# Redesigning a minibinder for an NmrA-like protein

The target is an NmrA-like domain-containing protein from Scytonema sp. UIC 10036.

Target sequence: MNGAFMEVMFAPFFGAYDFENGTAEAWGDGNTKMDLTTMDDTAKYTAEAIVDPTTINTTFQITGDELTRNEIIAVYQEVTGQQLTAKYRGTIEDLKAQIEVMKSNPNPWMYIRLQYLWLLESGISKLENLVNDRYPQIHPITVREFFANQISVNK

Starting binder: GESDELYFLMMLAMMAFFLSPKNPKNPEAMEVMDDIFDNLYELLKEERKKSDDDDDDDDFDEAFEAFEKARLRFNKYSERNR

Structure prediction before any mutation:
Amino acid sequence: MNGAFMEVMFAPFFGAYDFENGTAEAWGDGNTKMDLTTMDDTAKYTAEAIVDPTTINTTFQITGDELTRNEIIAVYQEVTGQQLTAKYRGTIEDLKAQIEVMKSNPNPWMYIRLQYLWLLESGISKLENLVNDRYPQIHPITVREFFANQISVNK
Amino acid sequence: GESDELYFLMMLAMMAFFLSPKNPKNPEAMEVMDDIFDNLYELLKEERKKSDDDDDDDDFDEAFEAFEKARLRFNKYSERNR
């Protein structure tokens, strides 16, 4: 188990963060801690767990970074120098209500982003009992490092 | 392009499995997870229709079946968790 993939959360196609226009979709106060991990780091931990007999019959949980939405926004602005503004849409209860309203739409693409955001911003999917220390040779990247790497690639 | 929508949907599917609480103590969270898995299934099924004349259909069908099996195993685990 790991948190949300940084490659998905920050992808333009997902739509939670619009870095081109400098906005982030915001539900709730933005102070719920979220676990974020890259897909590459997840693969590294998964490869270790498969050959580790001590992971049999255990819940395997790892994370790369732990930040709130407000902290993600602050880190992005610090690393890139670019503005990122939270566009507030309502409370977590409003988010859940909006999902229920939109379920009448036969195309789930219209609201699946909101379901993921609810899982993250509600704190319900927060990881506990992390086992990252079992594999000290793996150095998971942070959100800060992820953004810094994108600057290097996106020139 | 490079089937970016399918690739993104597969990343979303992997993320849903990794966000799933393995020890669900909140029925509301499990309901949302079930809905996400059902929604991903429908989105992948629609994407399958768009590429039904492509040789990649067999590889996609295998990935799609693996996704459905993993979803069902998760549901059994969360319902039968000790």
């Amino acid at each position: 188990m790991n948190g949300a993939f940084m490659e998905v959360m920050f992808a333009p196609f997902f739509g939670a963060y619009d870095f081109e226009n400098g906005t982030a979709e915001a539900w709730g106060d933005g102070n719920t801690k979220m676990d974020l991990t890259t897909m590459d780091d997840t693969a590294k931990y998964t490869a270790e767990a498969i050959v580790d007999p001590t992971t049999i019959n255990t819940t395997f949980q790892i994370t790369g970074d732990e930040l709130t939405r407000n902290e993600i926004i602050a880190v992005y602005q610090e690393v890139t120098g670019q503005q990122l503004t939270a566009k507030y849409r309502g409370t977590i209860e409003d988010l859940k209500a909006q999902i229920e309203v939109m379920k009448s739409n036969p195309n789930p693409w219209m609201y699946i982003r909101l379901q993921y955001l609810w899982l993250l911003e509600s704190g319900i999917s927060k990881l506990e009992n992390l086992v990252n220390d079992r594999y000290p040779q793996i150095h998971p990247i942070t959100v800060r490092e992820f953004f810094a790497n994108q600057i290097s690639v996106n020139k | 392009g490079e089937s970016d929508e399918l690739y993104f949907l597969m990343m979303l599917a992997m993320m849903a499995f990794f966000l799933s609480p393995k020890n669900p103590k909140n029925p509301e969270a499990m309901e949302v997870m079930d809905d996400i898995f059902d929604n991903l299934y429908e989105l992948l099924k629609e994407e399958r229709k768009k590429s039904d004349d492509d040789d990649d259909d067999d590889d996609f069908d295998e990935a799609f079946e693996a996704f459905e099996k993993a979803r069902l195993r998760f549901n059994k685990y969360s319902e039968r968790n000790r």

Nothing here was measured in a lab: every structure and every effect on binding is a model's prediction.

Trial 1. Applied to the starting binder, phenylalanine in place of Glu5 and lysine in place of Met11 are predicted to benefit binding. Both sit in the binder's first helix. The new ring keeps the glutamate's contact with target Phe13 and adds Trp109, aromatic neighbors that plausibly suit it better than an acid. Lys11 still lies against target Met39 but gives up Val8. Neither substitution can be credited alone, and both go into the current lead.

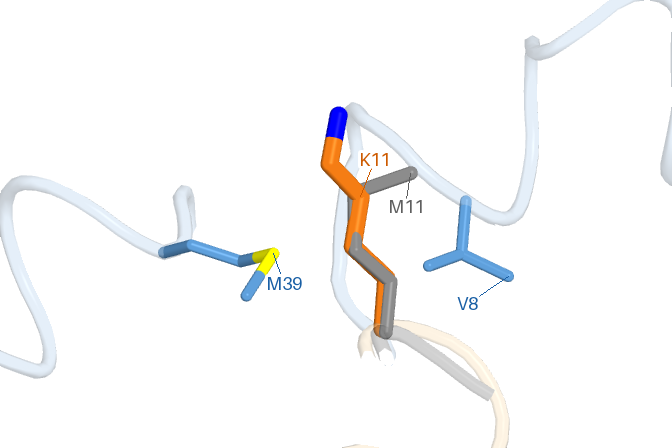
Lysine in place of Met11 near target Val8 and Met39, with the old side chain gray, the new one orange and target residues blue. Each close-up shows one of several predicted models, with close polar atoms joined by dashes; a bond that most other predictions lack is treated as absent in the text.

Trial 2. With glutamine in place of Met15 and phenylalanine in place of Leu43, predicted binding drops sharply. Gln15 hydrogen-bonds to the backbone of target Gly3 and Phe5 but loses the methionine's contacts with Val8 and Met9. In the binder's second helix, Leu43 rests on target Pro108, Trp109 and Ile112, whereas the ring keeps only Trp109. The new hydrogen bonds apparently cannot make up for the lost nonpolar packing, and the lead stays.

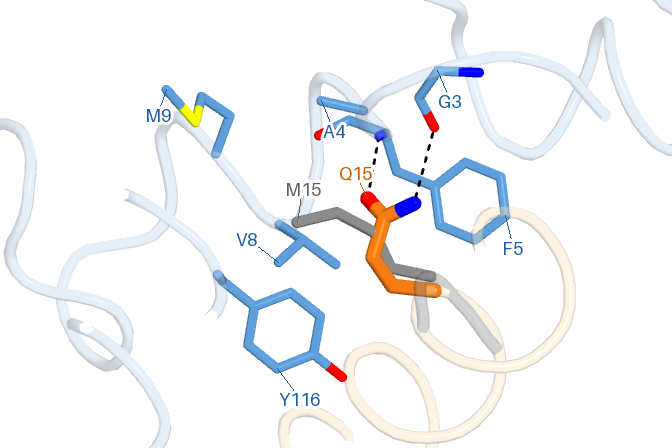
Glutamine in place of Met15, with target Gly3, Ala4, Phe5, Val8, Met9 and Tyr116.

Trial 3. Alanine in place of Asp4 and tyrosine in place of Phe18 leave predicted binding about where it was. Ala4 touches target Phe13 just as the aspartate does, and Tyr18 keeps the phenylalanine's contacts with target Met1, Asn2, Phe5 and Thr42. The extra hydroxyl seems tolerated without adding anything, and neither substitution is kept.

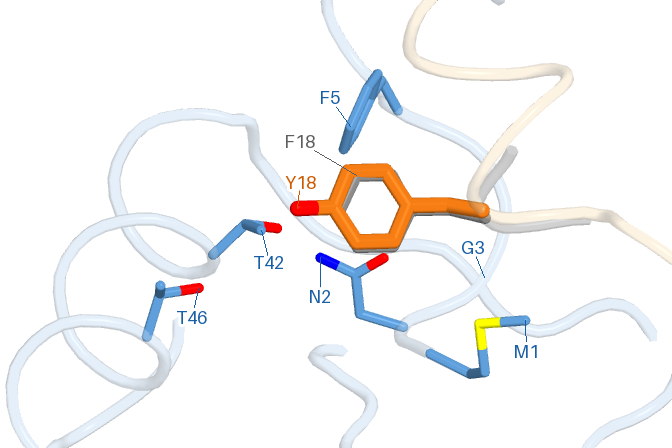
Tyrosine in place of Phe18, with target Met1, Asn2, Gly3, Phe5, Thr42 and Thr46.

Trial 4. The short version for glutamine in place of Glu28 and leucine in place of Ala29: much worse predicted binding. Glu28, in the second helix, forms a salt bridge with target Lys96 and leans on Trp118. Neutral glutamine loses the bridge and only grazes Trp118 and Ile124, while Leu29 meets the same Ile124 that alanine does. The lost charge pair is a plausible cause, though the bulkier leucine may contribute. The lead is unchanged.

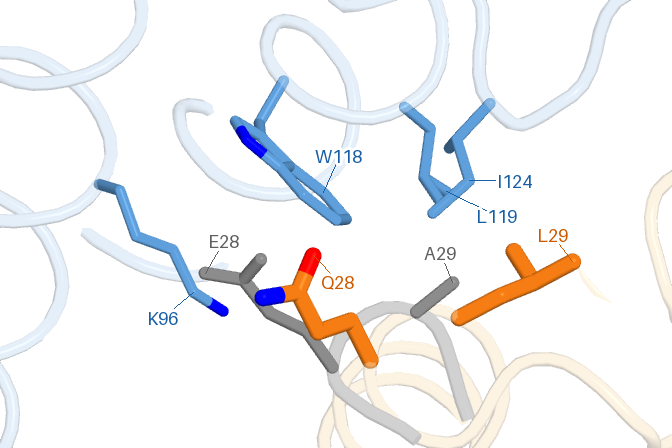
Glutamine in place of Glu28 and leucine in place of Ala29, with target Lys96, Trp118, Leu119 and Ile124.

Trial 5. The binder takes aspartate in place of Asn39 and alanine in place of Leu72, and its predicted affinity rises. Asp39 retains the contacts with target Pro108 and Tyr111 and the hydrogen bond to Gln115, and adds a hydrogen bond to Tyr111, whose hydroxyl is a natural partner for a carboxylate. Position 72, in the third helix, has no lasting target contact either way, though binder Tyr77 now reaches target Met1. The gain could come from either substitution, and both join the lead.

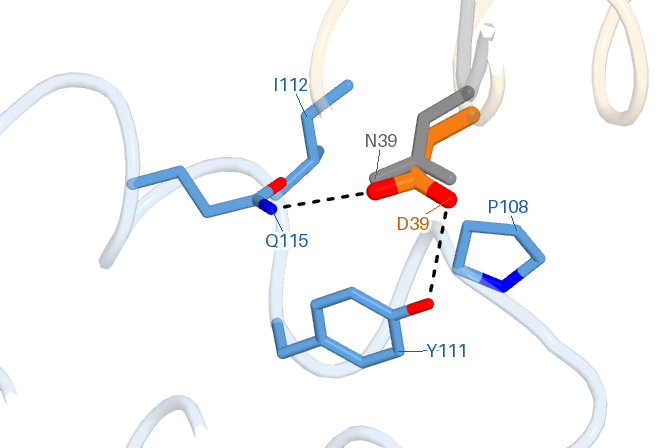
Aspartate in place of Asn39, with target Pro108, Tyr111, Ile112 and Gln115.

Trial 6. Applied to the current lead, lysine in place of Phe5 and phenylalanine in place of Leu43 are predicted to be strongly detrimental. Lys5 loses target Trp109 and only brushes Phe13. Phe43 also loses Trp109, keeping just Pro108, and binder Asp39 drops its hydrogen bond to target Gln115. As in trial 2, the rigid ring seems to fit this patch less well than leucine. The pair is set aside.

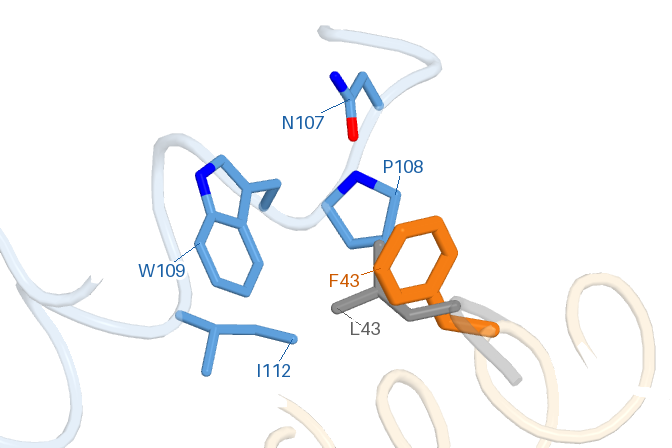
Phenylalanine in place of Leu43, with target Asn107, Pro108, Trp109 and Ile112.

Trial 7. With lysine in place of Phe5 and glutamate in place of Pro21, predicted binding is enhanced. This time Lys5 lies against both target Phe13 and Trp109, as a lysine's long carbon chain can. Glu21 makes no persistent target contact, but neighboring Lys22 gains a hydrogen bond to the backbone of target Ile124, perhaps because removing proline lets the first helix resettle. Both substitutions enter the lead. Since trial 6 shares Lys5, this result points to Phe43 as the likelier problem there.

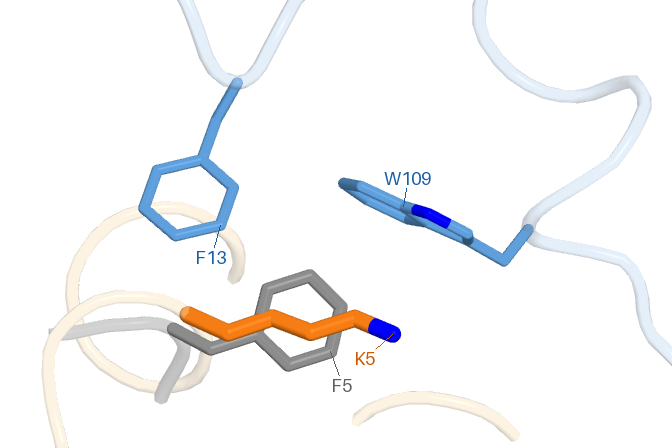
Lysine in place of Phe5, with target Phe13 and Trp109.

Trial 8. For arginine in place of Pro24 and serine in place of Asp39, the predicted direction for binding is downward. Pro24, in the loop after the first helix, rests on target Ile124, while arginine leaves it and merely skims Thr59. Ser39 keeps target Pro108 and the hydrogen bond to Gln115 but trades Tyr111 for Ile112. Binder Lys22 also loses its bond to target Ile124. Either site could explain the decline, and the lead stands.

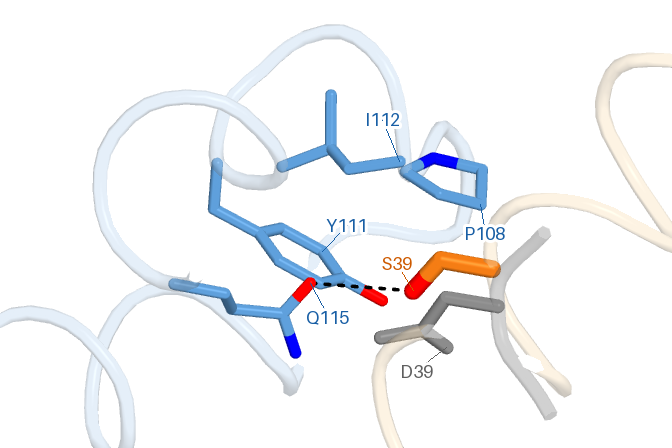
Serine in place of Asp39, with target Pro108, Tyr111, Ile112 and Gln115.

Trial 9. The short version for tryptophan in place of Lys5 and leucine in place of Phe8: binding is predicted to be far weaker. From the first helix, Phe8 spans target Val8, Ala11, Phe13, Phe14 and Trp109, but leucine reaches only Phe13. Trp5 keeps target Trp109 and loses Phe13. The smaller side chain at position 8 probably leaves this aromatic patch underfilled, and neither substitution is adopted.

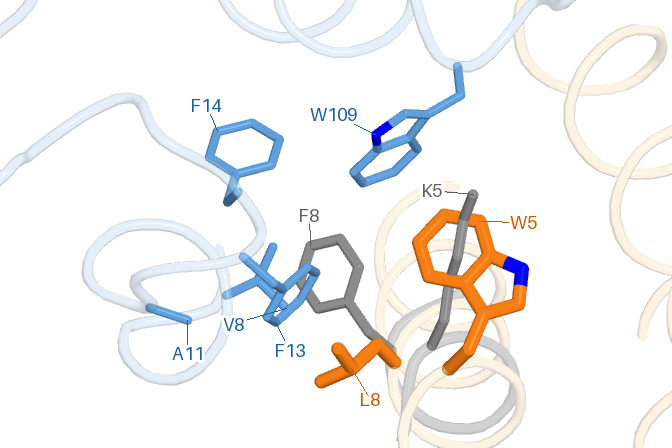
Leucine in place of Phe8 and tryptophan in place of Lys5, with target Val8, Ala11, Phe13, Phe14 and Trp109.

Trial 10. The binder receives methionine in place of Leu19 and lysine in place of Glu28, and its predicted affinity falls. Met19, late in the first helix, swaps target Gly3 for Tyr116, Leu119 and Leu120. Lys28 stays on target Trp118 but cannot pair with the likewise positive Lys96, and binder Lys22 loses hydrogen bonds to the target backbone. As in trial 4, a broken salt bridge accompanies the decline without being isolated as its cause. The lead is retained.

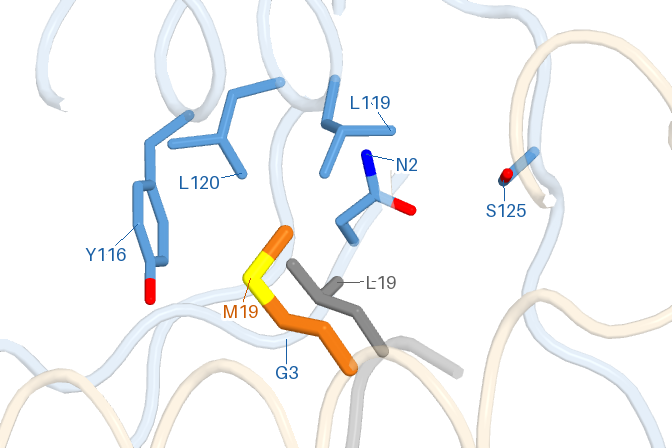
Methionine in place of Leu19, with target Asn2, Gly3, Tyr116, Leu119, Leu120 and Ser125.

Trial 11. Arginine in place of Leu19 and arginine in place of Glu31 are predicted to be very detrimental to binding. Arg19 touches target Ala4 and hydrogen-bonds to Ser125 and the Asn2 backbone. In the second helix, Arg31 loses the glutamate's faint contact with target Lys96. The direct contacts do not explain so large a drop, though positive charge may be unwelcome at either site. Both substitutions are dropped.

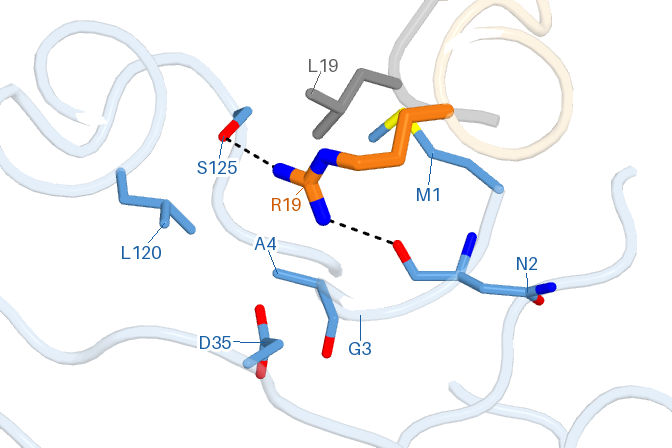
Arginine in place of Leu19, with target Met1, Asn2, Gly3, Ala4, Asp35, Leu120 and Ser125.

Trial 12. With isoleucine in place of Phe8 and aspartate in place of Leu19, predicted binding is greatly reduced. Ile8 holds on to target Phe13 and Trp109 but misses Val8, Ala11 and Phe14, again suggesting that a smaller aliphatic group cannot stand in for the ring. Asp19 leaves target Gly3 and scarcely meets Leu119, and binder Glu31 ends up near the like-charged target Glu100. The lead does not change.

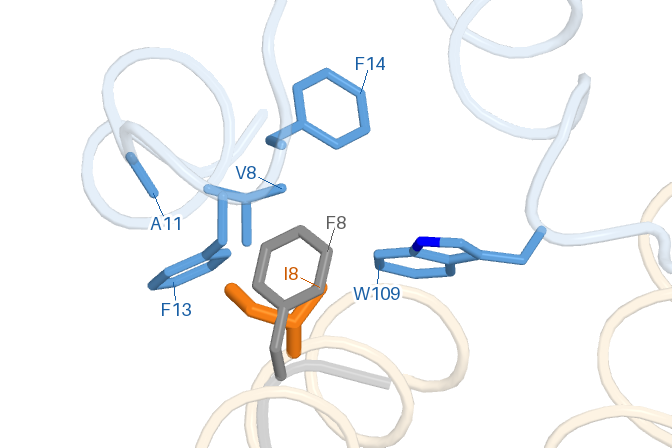
Isoleucine in place of Phe8, with target Val8, Ala11, Phe13, Phe14 and Trp109.

Trial 13. For proline in place of Leu9 and glutamate in place of Leu40, predicted binding heads steeply downward. Pro9 still touches target Trp109, while Glu40 keeps Ile112 and gains a hydrogen bond to Tyr116. The cost may lie in the chemistry: proline tends to distort a helix, here right beside binder Phe8, and glutamate puts a charge against a nonpolar side chain. Neither is carried forward.

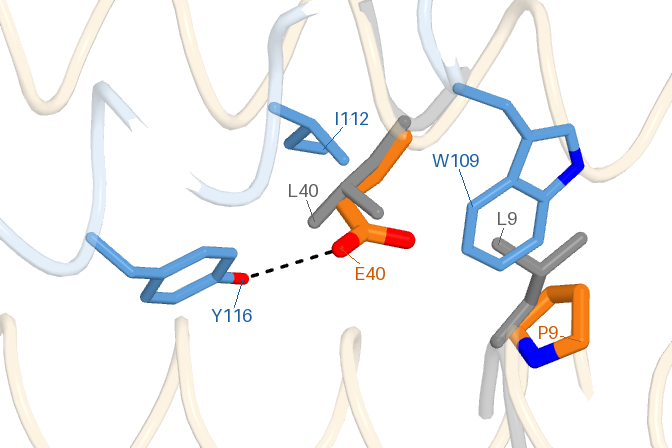
Glutamate in place of Leu40 and proline in place of Leu9, with target Trp109, Ile112 and Tyr116.

Trial 14. The short version for leucine in place of Met15 and leucine in place of Ile36: binding is expected to worsen. Leu15 keeps target Ala4, Phe5, Val8 and Tyr116 but loses Leu120. In the second helix, Leu36 keeps target Gln115 and Tyr116 while trading Leu119 for Ile112. Both substitutions preserve nonpolar character, so the decline suggests that shape matters at one or both sites. The lead holds.

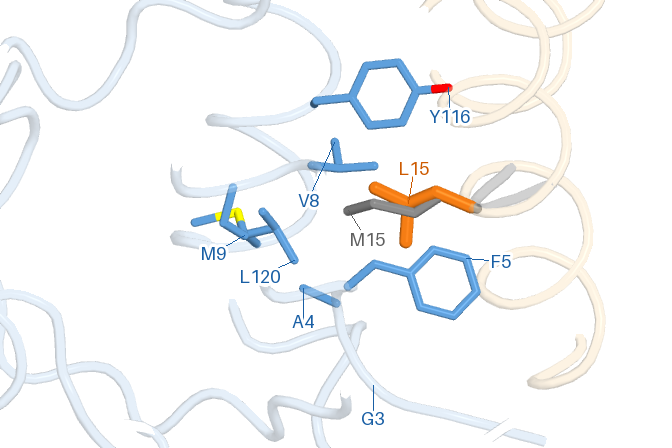
Leucine in place of Met15, with target Gly3, Ala4, Phe5, Val8, Met9, Tyr116 and Leu120.

Trial 15. The binder is given arginine in place of Ala13 and glutamate in place of Ala16, and its predicted affinity falls a long way. Both alanines sit in the first helix and only lightly touch target Tyr116. The variant cannot be placed on the target reliably, so its contacts offer no explanation, though large charged groups may simply lack room here. The alanines stay.

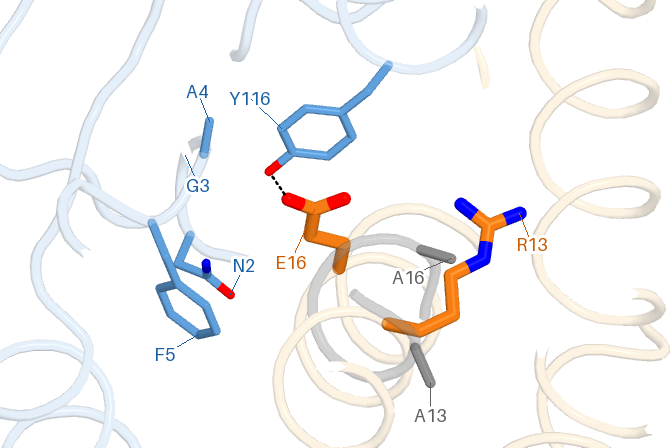
Arginine in place of Ala13 and glutamate in place of Ala16, with target Asn2, Gly3, Ala4, Phe5 and Tyr116.

Trial 16. Applied to the current lead, asparagine in place of Asp39 and arginine in place of Leu43 are predicted to harm binding severely. Asn39, the starting residue, keeps the aspartate's contacts and adds target Ile112 and a hydrogen bond to Tyr111. Arg43 retains target Pro108 but loses Trp109 and Ile112. That lost packing is the likelier cause, although the reversion at position 39 may share the blame. The pair is not kept.

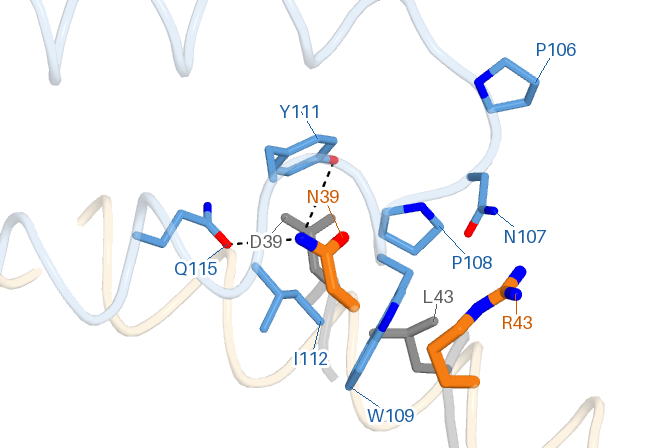
Asparagine in place of Asp39 and arginine in place of Leu43, with target Pro106, Asn107, Pro108, Trp109, Tyr111, Ile112 and Gln115.

The best design overall comes from trial 7 and carries Lys5, Lys11, Glu21, Asp39 and Ala72. It is predicted to bind far better than the starting binder, and its interface is modelled with confidence.

Final binder: GESDKLYFLMKLAMMAFFLSEKNPKNPEAMEVMDDIFDDLYELLKEERKKSDDDDDDDDFDEAFEAFEKARARFNKYSERNR

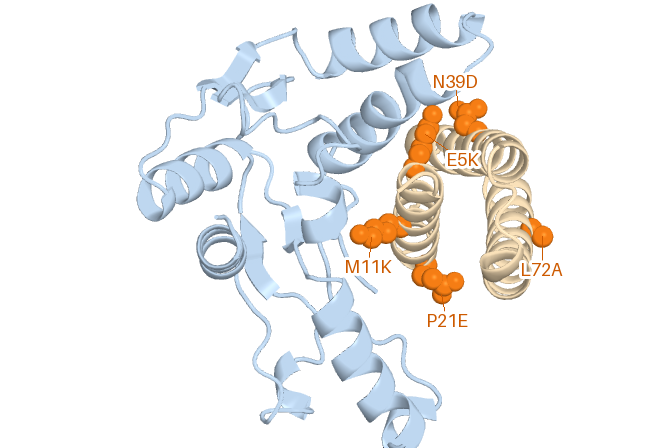
The final complex, with the target pale blue, the binder pale orange and side chains that differ from the start as orange spheres.

What does this target want? The substitutions came in pairs, so each preference is an inference, but the predictions favor closely fitted nonpolar side chains on the binder's first two helices. On the first, they favor the ring of Phe8 against target Phe13, Phe14 and Trp109, flexible Met15 against target Ala4, Phe5, Val8 and Tyr116, and leucine at 19. Position 18 accepts phenylalanine or tyrosine, and lysine suits 5 and 11. On the second helix, they favor Ile36 against target Tyr116 and Leu119, Leu40 against Ile112, and Leu43 against Pro108, Trp109 and Ile112.

Polar contacts complete the modelled interface, with binder Glu28 and Asp35 pairing with target Lys96 and Lys103, binder Asp39 bonding to target Gln115, and binder Lys22 to the target backbone from Ile124 to Lys126. The predictions argue against shrinking Phe8, putting a ring or a charge at 43, removing the acid at 28, placing proline at 9, and bringing charge to 19, 40 or the alanines at 13 and 16. They give little reason to trade nonpolar packing for an extra hydrogen bond.